# Reading a nanobody interface with acetate–CoA ligase

The starting design is a nanobody (VHH) modelled against an archaeal ADP-forming acetate–CoA ligase, possibly a single domain of it.

Target sequence: MLDKKDVSETLKTVREAERKILTEYESKNILSEMEIPVIETVLVNSKLEAVEVARRLKYPVVMKVSSPDITSRSEAEAIRVGLTSELEVRQAFEDIRINARSYRSEADVKGVVVQKYVPNALEVVIRITQDESFGPTVVFSIGGVWTDFLQDISYRLAPVSKSDAGEMIKEIEGYPVLLGSGEGNPVDVSALEDIIHKISQIPEEYEDILEVSLDPVFALEEGKGATVVDARIELK

Starting binder: QLQLVESGGGLVQAGGSLRLSCTASGSTSSMGWFRQGPGKEREFVAVIFLAGDGTYYVDSVKGRFTISRDNAKNTLYLQMNSLKSEDTAVYYCAAYANSYTGKTYWGKGTRVTVSS

Predicted complex (target, then binder):
């Protein structure tokens, strides 16, 4: 079981800074303490650190600005994907910081995060939101732009049992996508059930947390797990 | 910038077949087809995901259309069989390059006309 004191201390730190939005790095650390699988993400503050981390994580890597004040890193041009060399990493570190300042001169830039680039994974979205009538609700969908066009979403009131997590995954019309086609392997649905179950406990454990968004979660092949690639936590 | 180039549209008699192609200038995590008929809103047709080759079709084309791709060429295909007059539309290719940037890219479209 996670050490609730460490999570509570992080939430207190954010609240004392008068923020409601955790950075991706802060969010992933909290989720990791709750034993939710997150992709390893390292905050760096120099080109040298960025290169050292990129080598350890192994190319290709992704680099993204870490700032509570920049909500769309793509619009700010403060994200670089698929970096394959020390030269690219050094340049990306510089570009990201310059672009973040150009986008919002007053942004609190905490640094740059480095993470492994994972290609070719099926993306899902798992969220905790607040329903005006029923309270905390878990939301599941296949990720990416297609979800907006299909509006293929399932819901459950939190908390969600493992059995109910399995049922909500199967309820989306896109469930066959998770099973693959032809000789394609299904994704690790059991790993998704576990993430849904764990995240659904958050509202009872931490009153201060308003919303959690896991977007995307990469669903790997059956038996290979799932991992949270990007996350956002919002406080009340 | 990811660029998408469609081809293969044309005039065909009802009951006939056409094959649409869409070539992407770079890697994608998923690609799909939309269409817009005369006086109608753009509608989803089919999608294929890179992972597992999972596919999803709108009900009106199931059994008649087959979406596929060639990863080595970054090319998406739509095999359209047993065409009907209601399949007349401009067909658009769409692609989702990766989740990290969150951007969707659209082609300019290719016209399919099914005559009765």
């Amino acid at each position: 079981m996670l050490d609730k004191k460490d999570v509570s201390e992080t939430l207190k730190t954010v609240r004392e800074a008068e923020r409601k939005i955790l950075t991706e790095y802060e969010s992933k650390n909290i989720l990791s303490e709750m034993e939710i699988p997150v992709i390893e993400t390292v905050l760096v503050n120099s080109k040298l650190e960025a290169v050292e981390v990129a080598r350890r994580l192994k190319y290709p890597v992704v680099m993204k600005v870490s700032s509570p004040d920049i909500t769309s890193r793509s619009e700010a041009e403060a994200i670089r994907v698929g970096l394959t060399s020390e030269l690219e990493v050094r340049q990306a570190f510089e570009d990201i910081r310059i672009n973040a300042r150009s986008y919002r001169s007053e942004a609190d830039v905490k640094g740059v995060v480095v993470q492994k680039y994972v290609p070719n994974a099926l993306e899902v979205v798992i969220r905790i939101t607040q329903d005006e009538s029923f309270g905390p609700t878990v939301v599941f969908s296949i990720g990416g732009v297609w979800t907006d066009f299909l509006q293929d979403i399932s819901y459950r009131l939190a908390p969600v049992s493992k059995s109910d997590a399995g049922e909500m995954i199967k309820e989306i019309e896109g469930y066959p996508v998770l099973l693959g086609s032809g000789e394609g392997n299904p994704v690790d649905v059991s790993a998704l059930e576990d993430i849904i179950h764990k995240i659904s406990q958050i509202p009872e454990e931490y009153e201060d947390i308003l919303e959690v968004s896991l977007d995307p979660v990469f669903a790997l092949e059956e038996g290979k797990g799932a991992t949270v690639v990007d996350a956002r936590i919002e406080l009340k | 910038q990811l660029q998408l180039v469609e081809s293969g549209g044309g005039l065909v008699q009802a009951g006939g077949s056409l094959r649409l192609s869409c070539t992407a200038s770079g890697s994608t995590s998923s690609m799909g087809w939309f269409r817009q008929g005369p006086g109608k809103e753009r509608e989803f047709v089919a999608v294929i995901f890179l992972a597992g080759d999972g596919t999803y079709y709108v009900d009106s084309v199931k059994g008649r259309f087959t979406i596929s791709r060639d990863n080595a060429k970054n090319t998406l295909y739509l095999q359209m069989n047993s065409l009907k007059s209601e399949d007349t539309a401009v067909y658009y290719c769409a692609a989702y390059a990766n989740s990290y940037t969150g951007k969707t890219y659209w082609g300019k479209g290719t016209r399919v006309t099914v005559s009765s």

Numbering runs sequentially along each chain, not by an antibody scheme. All structures and binding effects here are computed, and only experiments could confirm them.

Binder S30, F34, V47 and F49 gather around target W146, while binder Y56 lies against target L150 and V177. Binder G52 and D53 hydrogen-bond to target S181, and binder Y100 sits among target V62, V81, Y117, F218 and V229.

Each step makes one or two swaps in the baseline, the best design so far. Residues belong to the binder unless marked as the target's.

## The target's S181 loop and hydrophobic patches

Step 1. What does D53E do?

Prediction: Affinity is essentially unchanged, and the baseline stays. Both residues make a backbone hydrogen bond with target S181, so a longer acidic side chain seems to add nothing.

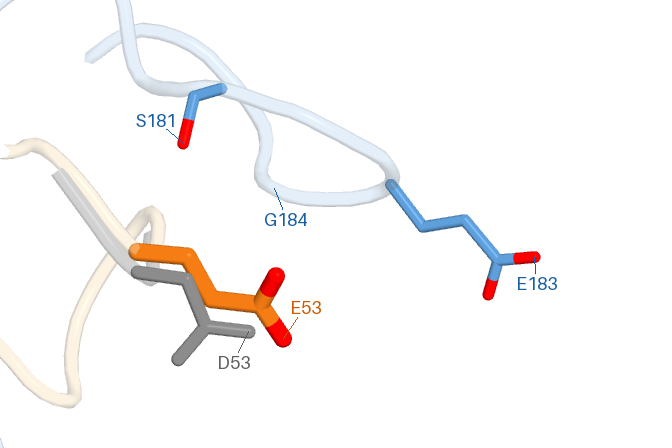
D53E beside target S181, E183 and G184, with the old side chain gray, the new one orange and target residues blue. These views use one predicted model apiece and draw its polar contacts as dashes; the text counts only contacts that most of the models share.

Step 2. How does Y100K fare?

Prediction: Affinity decreases sharply, so Y100 stays. Tyrosine fills a largely hydrophobic site and hydrogen-bonds to the backbone of target V118. The lysine variant cannot be placed reliably, but a flexible, charged chain is probably a poor substitute for that ring.

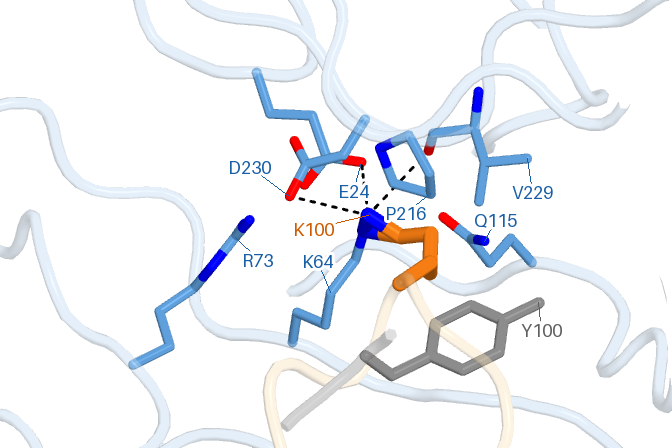
Y100K with target K64, Q115, P216 and V229.

Step 3. What follows from T104I?

Prediction: Affinity holds level, and the swap is not kept. Threonine touches target V145, while isoleucine also reaches target W146 and F149. The nonpolar match looks sensible, but contacts elsewhere come and go, with no net benefit.

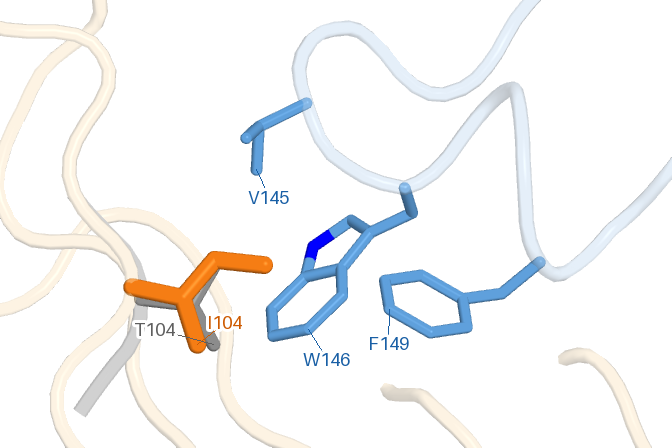
T104I with target V145, W146 and F149.

Step 4. What happens with A94V and T101L together?

Prediction: The pair leaves affinity about the same, and the baseline stands. V94 turns a glancing contact with target W146 into a fuller one. L101 rests on target I79 and V81, where threonine only grazed target S74 and V81. Extra hydrophobic contact is apparently not enough.

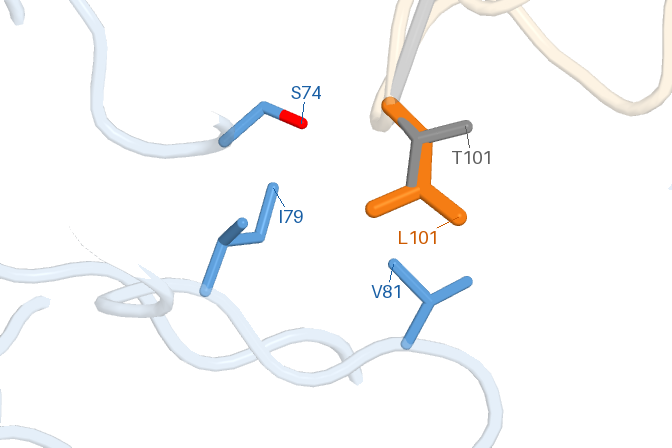
T101L with target S74, I79 and V81.

## Around target E123, W146 and G180

Step 5. How does the design respond to S99R?

Prediction: Affinity decreases, so S99 remains. Serine hydrogen-bonds to target E123 through both backbone and side chain. Arginine instead forms a salt bridge there and bonds to the backbone of target V118, but Y100 loses contact with target V229. The larger residue may disturb its neighbour's fit.

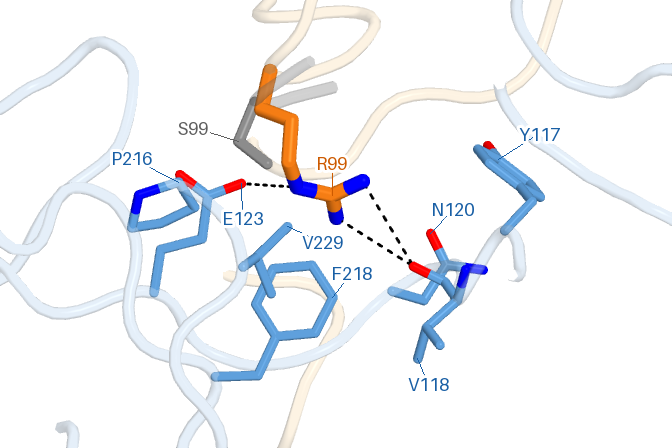
S99R with target V118, E123, P216, F218 and V229.

Step 6. What about G32S with L50S?

Prediction: Together they decrease affinity, and neither is kept. S50 gives up most of leucine's contact with target N120, and position 32 brushes target V145 instead of W146. Meanwhile, S30 and F34 lose their hold on target W146, a plausible cost that cannot be assigned to either swap.

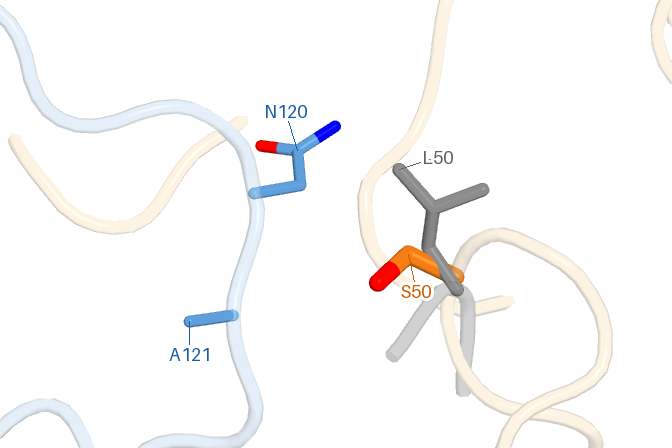
L50S with target N120 and A121.

Step 7. What do M31W and V47W do?

Prediction: Affinity decreases, and both are dropped. W47 adds target V145 to valine's contact with target W146, while position 31 goes from marginal contact to no consistent partner. Again S30 and F34 lose target W146, suggesting that the added bulk disrupts this cluster.

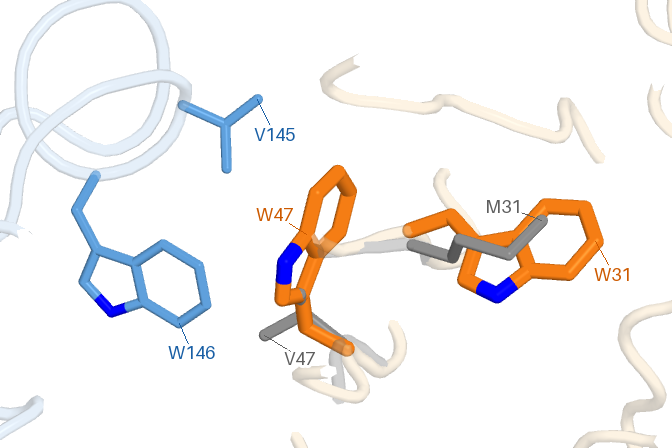
V47W and M31W with target V145 and W146.

Step 8. Does G52H change anything?

Prediction: Affinity hardly moves, so the baseline stays. Histidine reaches target L122 and the loop spanning target G180 to V187, bonding to the backbone of target N185. Losing glycine's backbone bond to target S181, and L50's contact with target N120, may offset those gains.

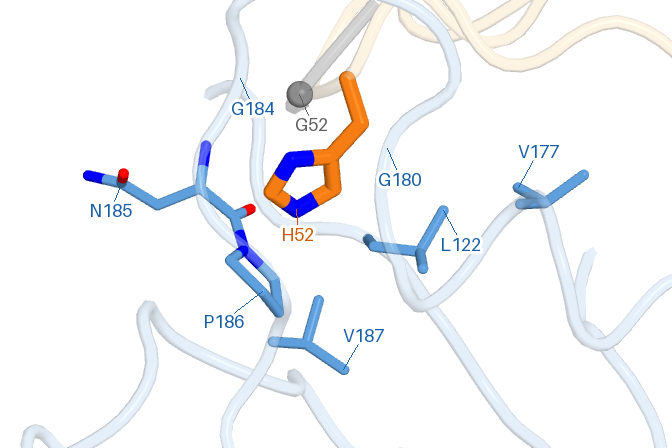
G52H with target L122, G180, N185, P186 and V187.

Step 9. What comes of G32K?

Prediction: A large decrease in affinity leaves G32 in place. Glycine lies just within reach of target W146, and no dependable binding arrangement emerges with lysine. There is probably little room for a long, charged side chain here.

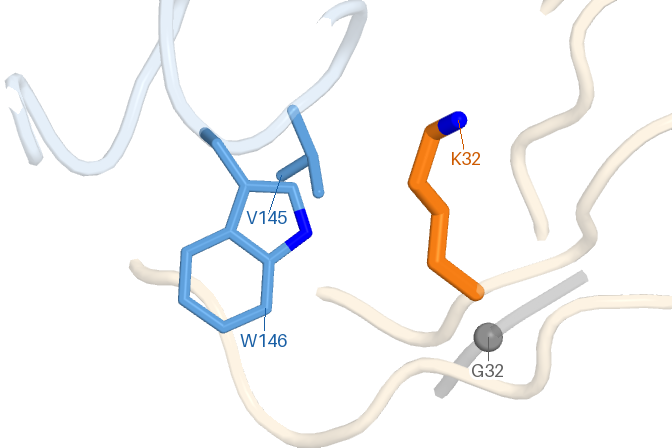
G32K with target V145 and W146.

## The target's helical surfaces and adjoining loop

Step 10. How do L50F and T104L fare together?

Prediction: Affinity increases, and both enter the baseline. L104 covers target V145, W146 and F149, where threonine reached only the first. F50 loses leucine's contact with target N120 and finds no stable replacement. Elsewhere, Y96 meets target W146 and K62 forms a salt bridge with target E173, although the like-charged D59 also comes close. Isoleucine at 104 reached the same patch without benefit, so those contacts alone do not explain the gain, and neither swap can take sole credit.

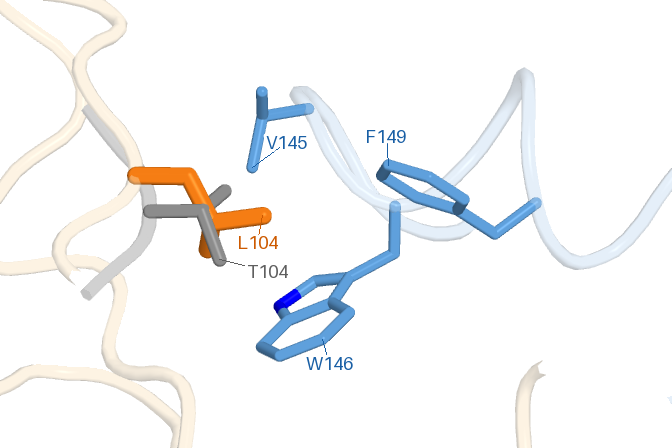
T104L with target V145, W146 and F149.

Step 11. What is the effect of Y56I?

Prediction: Affinity stays about level, and Y56 is retained. Isoleucine loses tyrosine's hydrogen bonds to target D152 and E173, but keeps target L150 and G174 and adds target V177. Nonpolar contact may compensate for the missing bonds.

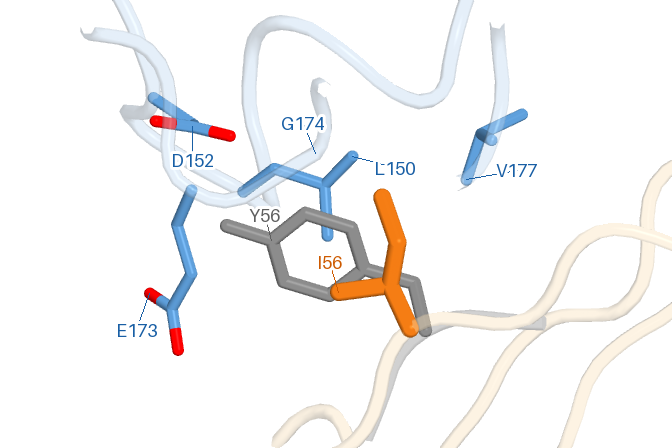
Y56I with target L150, D152, E173, G174 and V177.

Step 12. Where does G54I lead?

Prediction: This swap decreases affinity and is set aside. Glycine skims target V177 and S181, whereas isoleucine presses against target P176 and V177. F49 loses target L122 and V177, and A51 loses target A121, so the side chain may shift the binder's loop despite new contacts elsewhere.

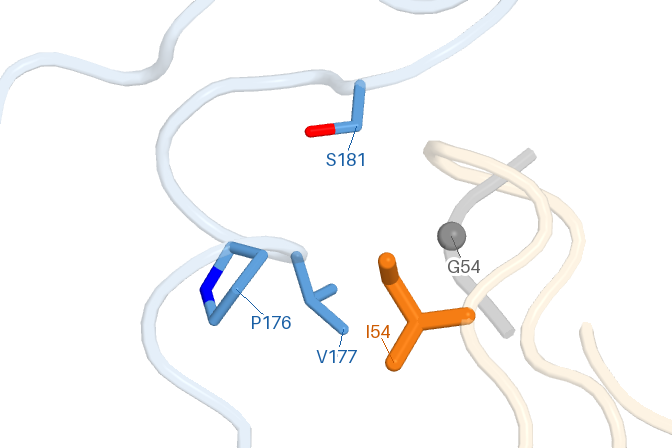
G54I with target P176, V177 and S181.

Step 13. What happens with Y96L?

Prediction: Affinity increases, and L96 joins the baseline. Tyrosine touches target V145 and W146 and hydrogen-bonds to target E123. Leucine keeps only target V145, while S99 settles against target E123 and Y56 loses target E173. The smaller residue may relieve crowding, though the contacts give no clear explanation.

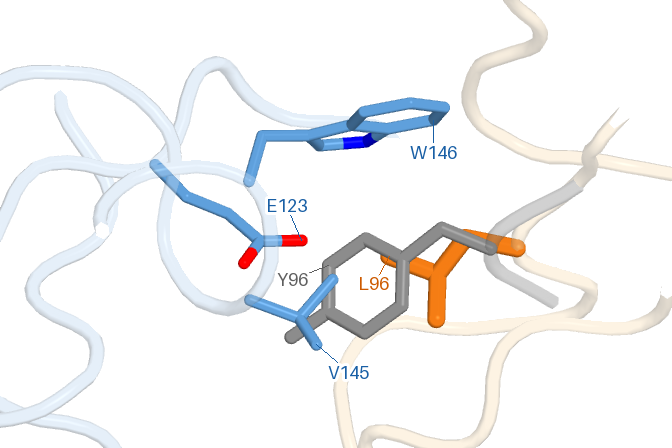
Y96L with target E123, V145 and W146.

Step 14. How does G52N fare?

Prediction: Affinity increases, and N52 is carried forward. In this baseline, glycine only brushes target G180, S181 and G184. Asparagine nestles against that loop, bonds to the backbones of target V177 and N185, and pairs its own backbone with target S181. Histidine brought no gain in an earlier baseline, so the compact amide's bonding geometry may matter more than added size.

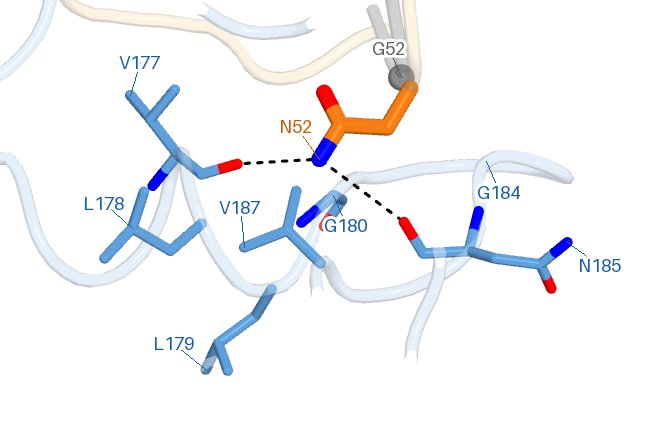
G52N with target V177, G180, G184 and N185.

Step 15. What do G54A and L104E do together?

Prediction: Affinity decreases, and the baseline stands. Alanine sits closer than glycine to target V177 and G180, while N52 loses its bond to target N185 and Y56 its bond to target D152. Glutamate gives up leucine's contacts with target W146 and F149 and scarcely reaches target V145. A charge probably suits that patch poorly, but either swap could contribute.

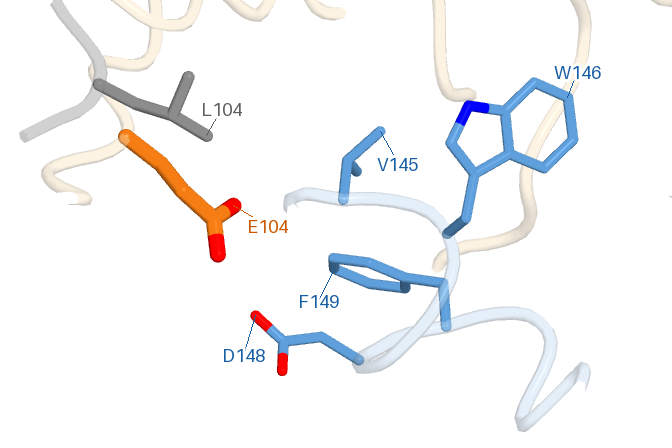
L104E with target V145, W146, D148 and F149.

## The whole interface

The best design carries L50F, G52N, Y96L and T104L. Its predicted affinity is far higher than the starting design's, and its interface is modelled with confidence.

Final binder: QLQLVESGGGLVQAGGSLRLSCTASGSTSSMGWFRQGPGKEREFVAVIFFANDGTYYVDSVKGRFTISRDNAKNTLYLQMNSLKSEDTAVYYCAALANSYTGKLYWGKGTRVTVSS

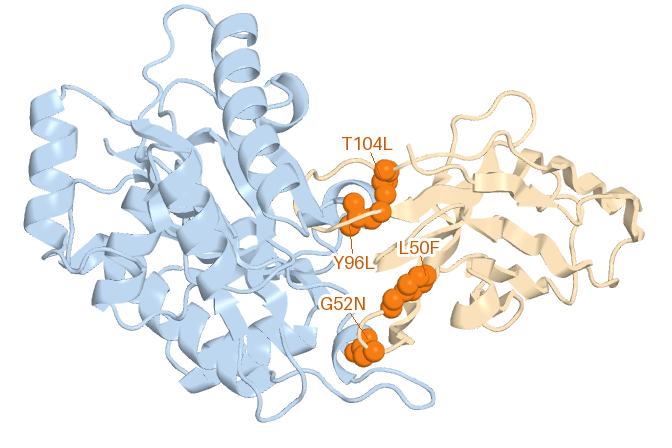
The final complex, with the target pale blue, the binder pale orange and changed side chains as orange spheres.

The predictions favor a close, mostly nonpolar fit around target V145, W146 and F149, supplied by F34, V47, F49 and leucines at 96 and 104, with a hydrogen bond from S30. They also favor an aromatic Y100 in its hydrophobic site, a small polar S99 beside target E123, and an N52 amide that bonds to the target's backbone. Position 53 accepts either acidic residue, and position 56 either tyrosine or isoleucine.

They argue against lysine at 32 or 100, arginine at 99 and bulk at 54. Less certainly, since the swaps came in pairs, they disfavor charge at 104 and tryptophans at 31 and 47. Added contacts tend not to help predicted affinity when they displace existing ones around target W146.